The target is an FHA domain-containing protein from Triticum urartu, and the sequence used may be just one domain of it. Its site consists mostly of loops, with parts of strands and a helix.

Target sequence: MSGMNAGMGSARGDQLDAGFAKLQGEDFQYIMQSYEIIVGRNSKKGNVDLDLSAVGGDRDVSRRHARIFYDFQHRSFALEVLGQHGCYVQRVLHRPGDDPVKLKSQDLIQIGQTQFYFLLPARPIFASFAGEETP

Starting binder, a 71-residue minibinder: LEEIYEELKKKKPSKKVEQTYLMYKLMKEEVKLAKKEADKLSKEERIQIIKTYKIAMKNFLKEVEKFRKSQ

In silico complex, binder last:
């Protein structure tokens, strides 16, 4: 019953657990506890892992707008654009069909009107695991 | 959990089983490195690494259960 779409961590409760990465916006934070998540908008047809309508009602966000995942071959997190309005990463627009964008810690992501930072642990061990360097 | 995965390889497991297994293996190596460098890590950092490793294990086992139910 504990779904994978709860926004903040896998545990429903009063605290955030550790995870692989964190998405930090002005009004929210989301701890990634899976190797991939779908960012978008919940609807009657289905839910996503991070629902941006819950944090601001953004209308330029597709139901499935972006996939943030760990790329095991390149040993880093990446963002695949799914939504037709695209995603900005470090203020550069990326569109569906583009190759996934490698994510570094502190990269600024914008989807619709929602902005958030992609954050990795600053510890040396996780840096080697998560693609080595932060910007 | 390696024994579980080795058994499932014979049945062509789903992509999610494969990917969660890979994350588990990576986190297992991160824990191993954290033990070697424990004196360079804060208590909070060590706890976070272990919790994250447990999350990776839990994810793998969850996907194994889903795969077995779909067979």

The binder's second helix faces the target's Phe20, Tyr35, Tyr70, Phe72, Ile125, Phe126 and Phe129, while its third runs past the target's Ala18, Gly19 and Gln33. All structures and outcomes here come from computation, not experiment. Each variant alters the reference, the best binder so far, and is compared with it.

Is the binder with p.Met23Glu and p.Glu45Pro predicted to be weaker or stronger?

Result: Much weaker, with no reliable placement on the target. In the reference, binder Met23 nestles among the target's Phe20, Tyr35, Tyr70, Phe72 and Phe129, and binder Glu45 meets target Arg123. Burying a charge among aromatic rings is probably costly, but proline could also disturb the third helix.

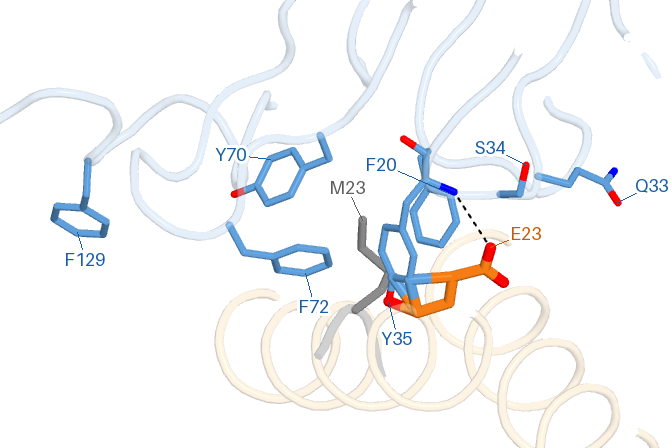
p.Met23Glu by target Phe20, Tyr35, Tyr70 and Phe72, with the old side chain gray, the new one orange and target residues blue. Throughout, dashed lines are the polar contacts of just the one model drawn; a bond that most other predictions lack is treated as absent in the text.

Is the p.Lys16Trp variant worth synthesizing for tighter binding?

Result: No, it is predicted to bind far worse. Binder Lys16, in the second helix, only grazes target Tyr35, and the variant finds no dependable binding position. Tryptophan may be too bulky, though so slight a contact hardly explains the loss.

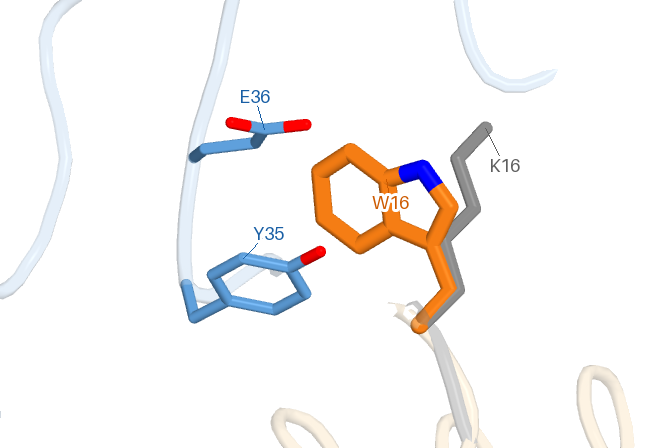
p.Lys16Trp laid onto the reference pose, near target Tyr35 and Glu36.

Which better describes the p.Gln19Asn variant in the model: a stronger binder than the reference, or a weaker one?

Result: A stronger binder, and the new reference. Binder residue 19 rests against target Tyr35 and Phe72 before and after, while binder Ile49 gains contact with target Ile125. The shorter amide may let the second helix settle more snugly.

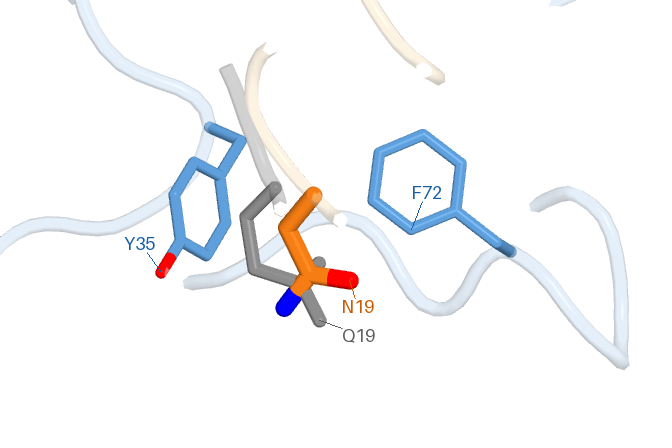
p.Gln19Asn beside target Tyr35 and Phe72.

Weaker or stronger, by prediction: the binder with p.Leu33Ile?

Result: Neither. Leucine and isoleucine both lack steady target contact at this second-helix position, so the swap probably has little to act on. The reference stands.

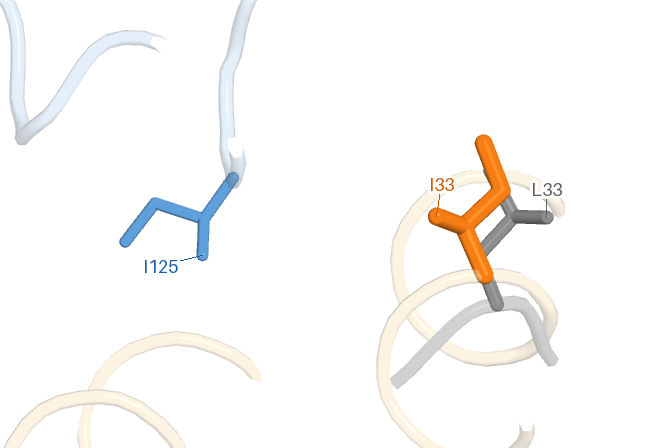
p.Leu33Ile near target Ile125.

Would the variant with p.Asn19Pro and p.Ala34Phe be worth making for a tighter grip?

Result: No, its computed binding is far worse, and its placement is uncertain. Binder Asn19 lies against target Tyr35 and Phe72, whereas binder Ala34 has no lasting contact. Proline may distort the second helix, or phenylalanine may crowd the binder's own fold; the pair cannot be separated.

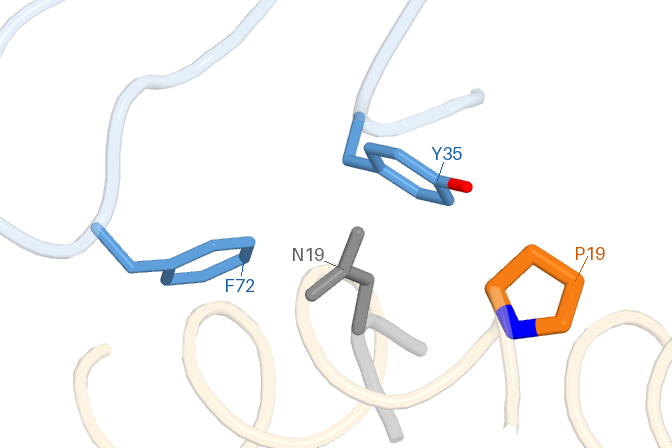
p.Asn19Pro laid onto the reference pose, by target Tyr35 and Phe72.

Is the variant with p.Lys51Leu and p.Ile55Met modelled as a stronger binder or a weaker one?

Result: Neither, so it is not kept. In the binder's third helix, Leu51 gives up lysine's hydrogen bond to the target's Leu16 backbone, while Met55 adds target Gly19 and Phe20 to isoleucine's contacts. The binder shifts, its Glu30 forming a salt bridge with target Arg123 and its Met23 leaving target Phe129. Gains and losses may cancel.

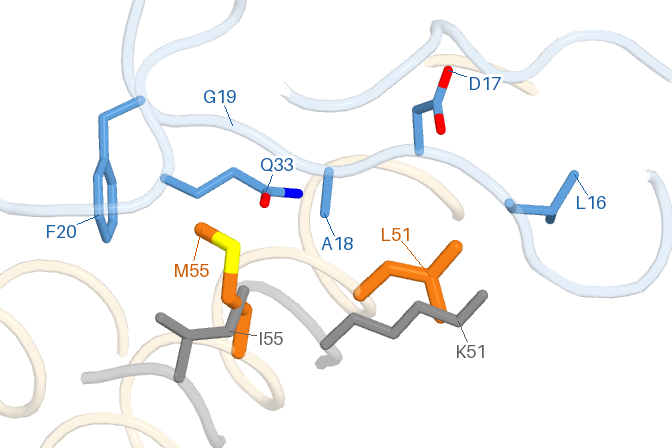
p.Lys51Leu and p.Ile55Met along target Leu16 through Phe20 and Gln33.

Should we expect weaker or stronger binding with p.Gln48Ile?

Result: Neither, and the reference stays. Binder Gln48, in the third helix, just brushes target Leu16, Asp17 and Ala18. Isoleucine sits more firmly against that alanine, but binder Met27 loses target Phe126, perhaps offsetting the gain.

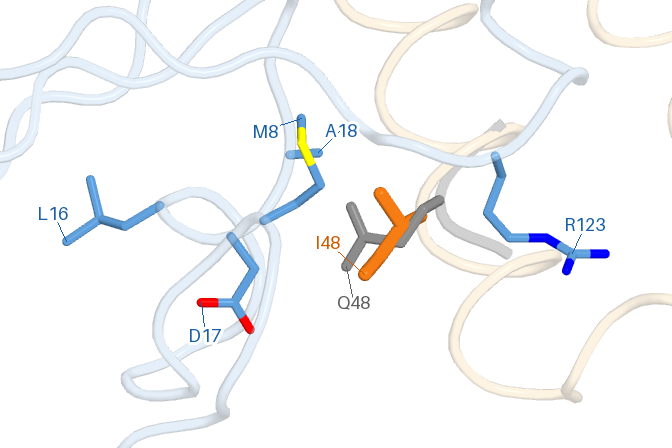
p.Gln48Ile near target Leu16, Asp17 and Ala18.

Does the variant with p.Leu33His and p.Lys51Met merit synthesis as a tighter binder?

Result: Probably not; predicted binding looks unchanged. Binder residue 33 still makes no steady contact. Binder Met51 keeps touching target Ala18 but lacks lysine's hydrogen bond to target Leu16, suggesting that bond is dispensable.

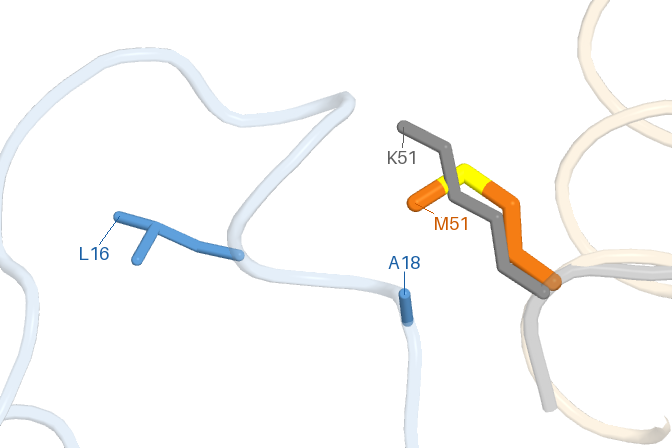
p.Lys51Met beside target Leu16 and Ala18.

Which does the model make of the variant with p.Met23Lys and p.Ile55Met: a stronger binder or a weaker one?

Result: A much weaker one, with no trustworthy docked position. Binder Met55 was tolerated earlier, albeit alongside another replacement, so suspicion falls on Lys23. The aromatic patch around target Phe20 and Tyr70, which cradles methionine, seems to suit neither charge.

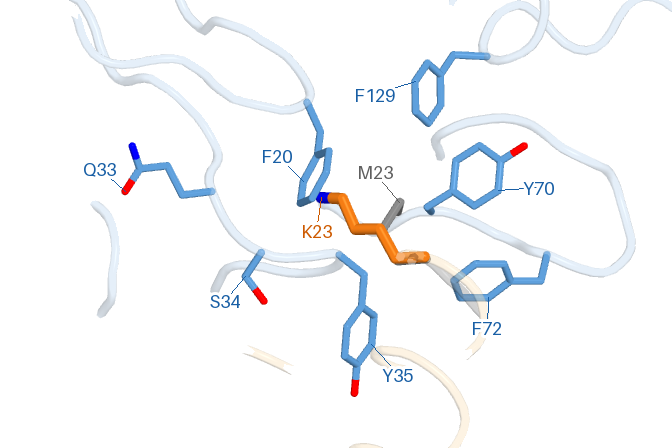
p.Met23Lys laid onto the reference pose, among target Phe20, Tyr35, Tyr70 and Phe72.

Weaker or stronger in the calculation: the binder with p.Glu45Phe?

Result: Neither. Binder Glu45 has no steady contact in this reference, while phenylalanine reaches target Ile125 and Phe126. The contacts do not explain why this hydrophobic pairing brings no advantage, and it is not retained.

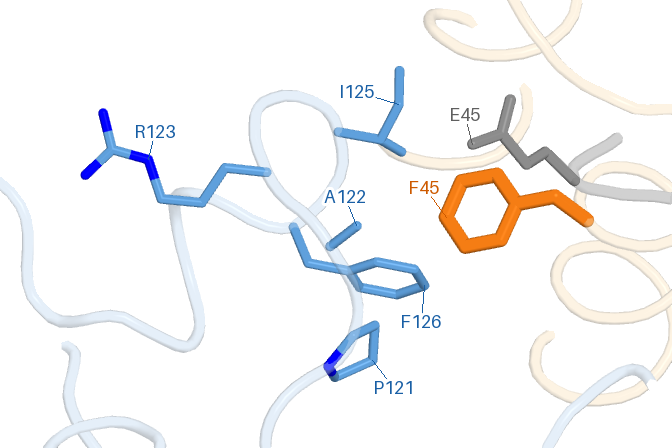
p.Glu45Phe near target Arg123, Ile125 and Phe126.

Is the variant with p.Glu30Arg and p.Lys51Leu worth synthesizing if the goal is tighter binding?

Result: Yes, likely worth it; predicted binding improves, and both replacements enter the reference. Binder residue 30 trades a hydrogen bond to target Ser128 for contact with target Phe126 and Phe129, whose rings can suit arginine's long chain and flat, charged tip. Binder Leu51 keeps target Ala18 but loses the bond to target Leu16.

The binder shifts: its Glu29 gains target Phe129 and its Leu33 gains target Ile125 and Phe126, while its Met23, Met27 and Ile49 shed contacts in that region. Leu51 appeared earlier in a neutral pair, hinting that Arg30 matters more, but neither is tested alone.

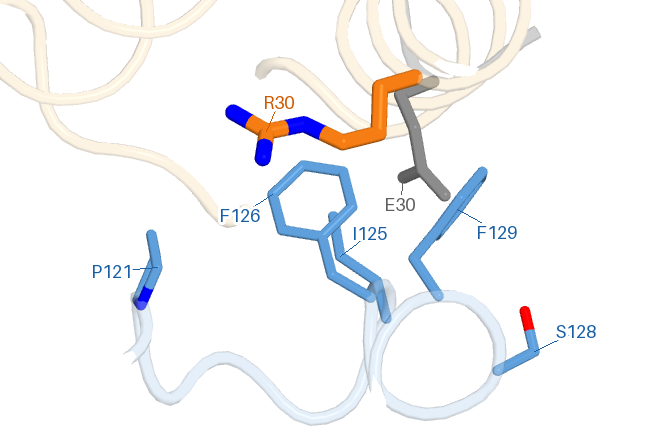
p.Glu30Arg beside target Phe126, Ser128 and Phe129.

Is the variant with p.Leu33Ile and p.Ser42Thr better described as a stronger or a weaker predicted binder?

Result: Neither, so it is set aside. Binder Leu33 now touches target Ile125 and Phe126, and isoleucine also reaches target Phe129. At binder loop position 42, serine and threonine alike only skim target Arg123. Both swaps largely preserve the chemistry.

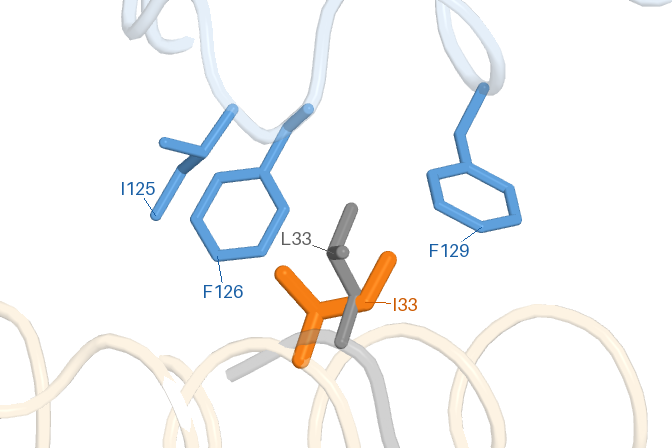
p.Leu33Ile by target Ile125, Phe126 and Phe129.

Is the binder with p.Leu51Lys and p.Ala56Arg expected to be weaker or stronger?

Result: Far weaker, and it cannot be placed with confidence. Lysine served at binder position 51 in earlier references, making Arg56 the likelier cause. Binder Ala56 lies against target Phe20, where a long, charged side chain may not fit.

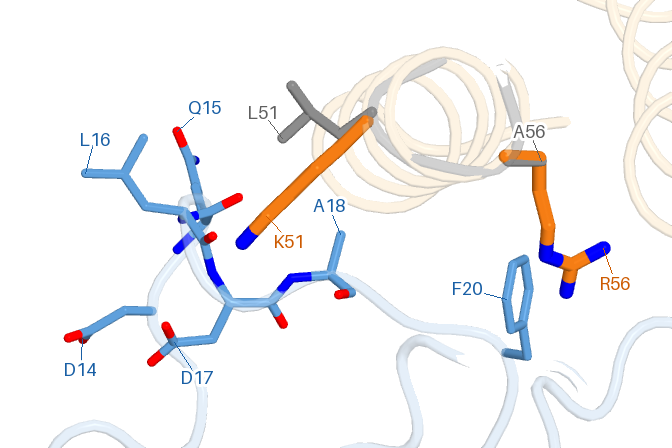
p.Leu51Lys and p.Ala56Arg laid onto the reference pose, near target Leu16, Ala18 and Phe20.

For tighter binding, is the variant with p.Lys12Gly and p.Gln48Ser worth making?

Result: Probably not; modelled binding is about the same. Binder loop position 12 has no steady target contact either way. Binder Ser48 exchanges glutamine's contact with target Ala18 for a hydrogen bond to the target's Asp17 backbone, and binder Leu26 gains target Phe72, apparently without net benefit.

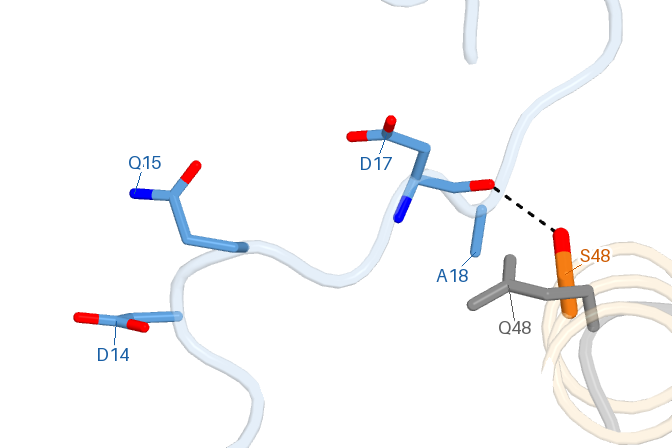
p.Gln48Ser near target Asp17 and Ala18.

Which fits the prediction for p.Thr52Leu with p.Ile55Glu: a stronger binder or a weaker one?

Result: A far weaker one, lacking a credible bound arrangement. Binder Thr52 hydrogen-bonds to the target's Gly19 backbone and touches target Phe20, while binder Ile55 covers target Ala18 and Gln33. Leucine removes the hydroxyl and adds bulk, and glutamate puts charge into a hydrophobic contact. Either could be responsible.

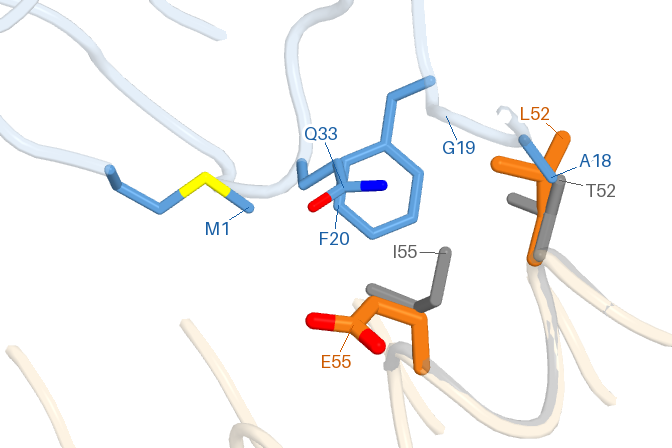
p.Thr52Leu and p.Ile55Glu laid onto the reference pose, by target Ala18, Gly19, Phe20 and Gln33.

Weaker or stronger, as modelled: the binder with p.Leu33Ile and p.Gln48Ser?

Result: Neither, and the reference holds. Binder Ile33 keeps target Ile125 and Phe126, and binder Ser48 again bonds to the target's Asp17 backbone. Nearby contacts reshuffle, with binder Met27 gaining target Phe129 as binder Glu29 loses it.

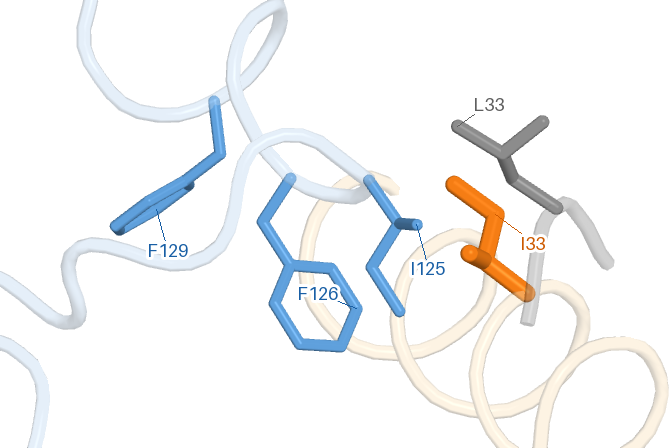
p.Leu33Ile near target Ile125, Phe126 and Phe129.

Is p.Leu33Ile alone, on the present reference, worth synthesizing for tighter binding?

Result: Probably not; computed binding looks unchanged. Isoleucine retains target Ile125 and Phe126 and adds target Phe129, but this surface seems equally content with either branched hydrophobic side chain.

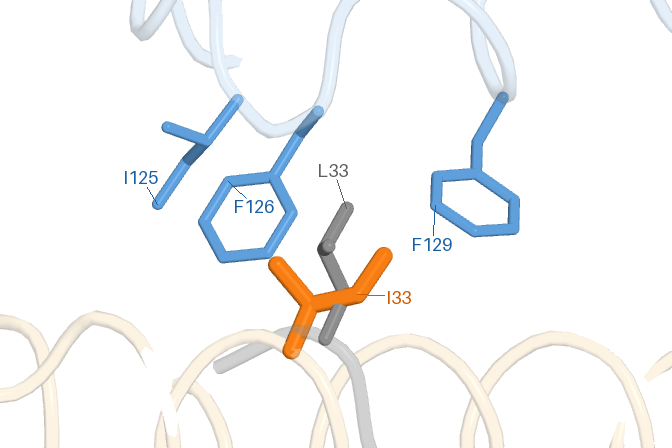
p.Leu33Ile with target Ile125, Phe126 and Phe129.

The best design overall carries p.Gln19Asn, p.Glu30Arg and p.Lys51Leu. It is predicted to bind far better than the starting binder, with a confidently modelled interface.

Final sequence: LEEIYEELKKKKPSKKVENTYLMYKLMKERVKLAKKEADKLSKEERIQIILTYKIAMKNFLKEVEKFRKSQ

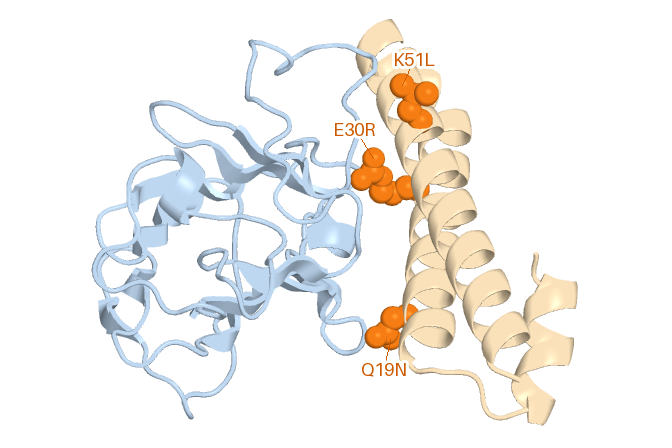
The whole final complex, with the target pale blue, the binder pale orange and side chains that differ from the start as orange spheres.

Against this target, the predictions favor a second helix that covers the aromatic surface. That means asparagine over glutamine at binder position 19, against target Tyr35 and Phe72, and hydrophobic Met23 and Leu26 around target Tyr70. They also favor binder Arg30 against target Phe126 and Phe129, at least together with Leu51, and leucine or isoleucine at binder position 33, beside target Ile125.

On the binder's third helix, they support keeping Thr52 for its hydrogen bond to target Gly19, a hydrophobic residue at 55 and small Ala56 against target Phe20. Binder positions 45, 48 and 51 appear permissive, and extra contacts alone do not reliably help.

The predictions disfavor tryptophan at binder position 16. They also caution against charge at 23, 55 or 56, proline at 19 or 45, phenylalanine at 34 and leucine at 52, although each of those is tested only as part of a pair.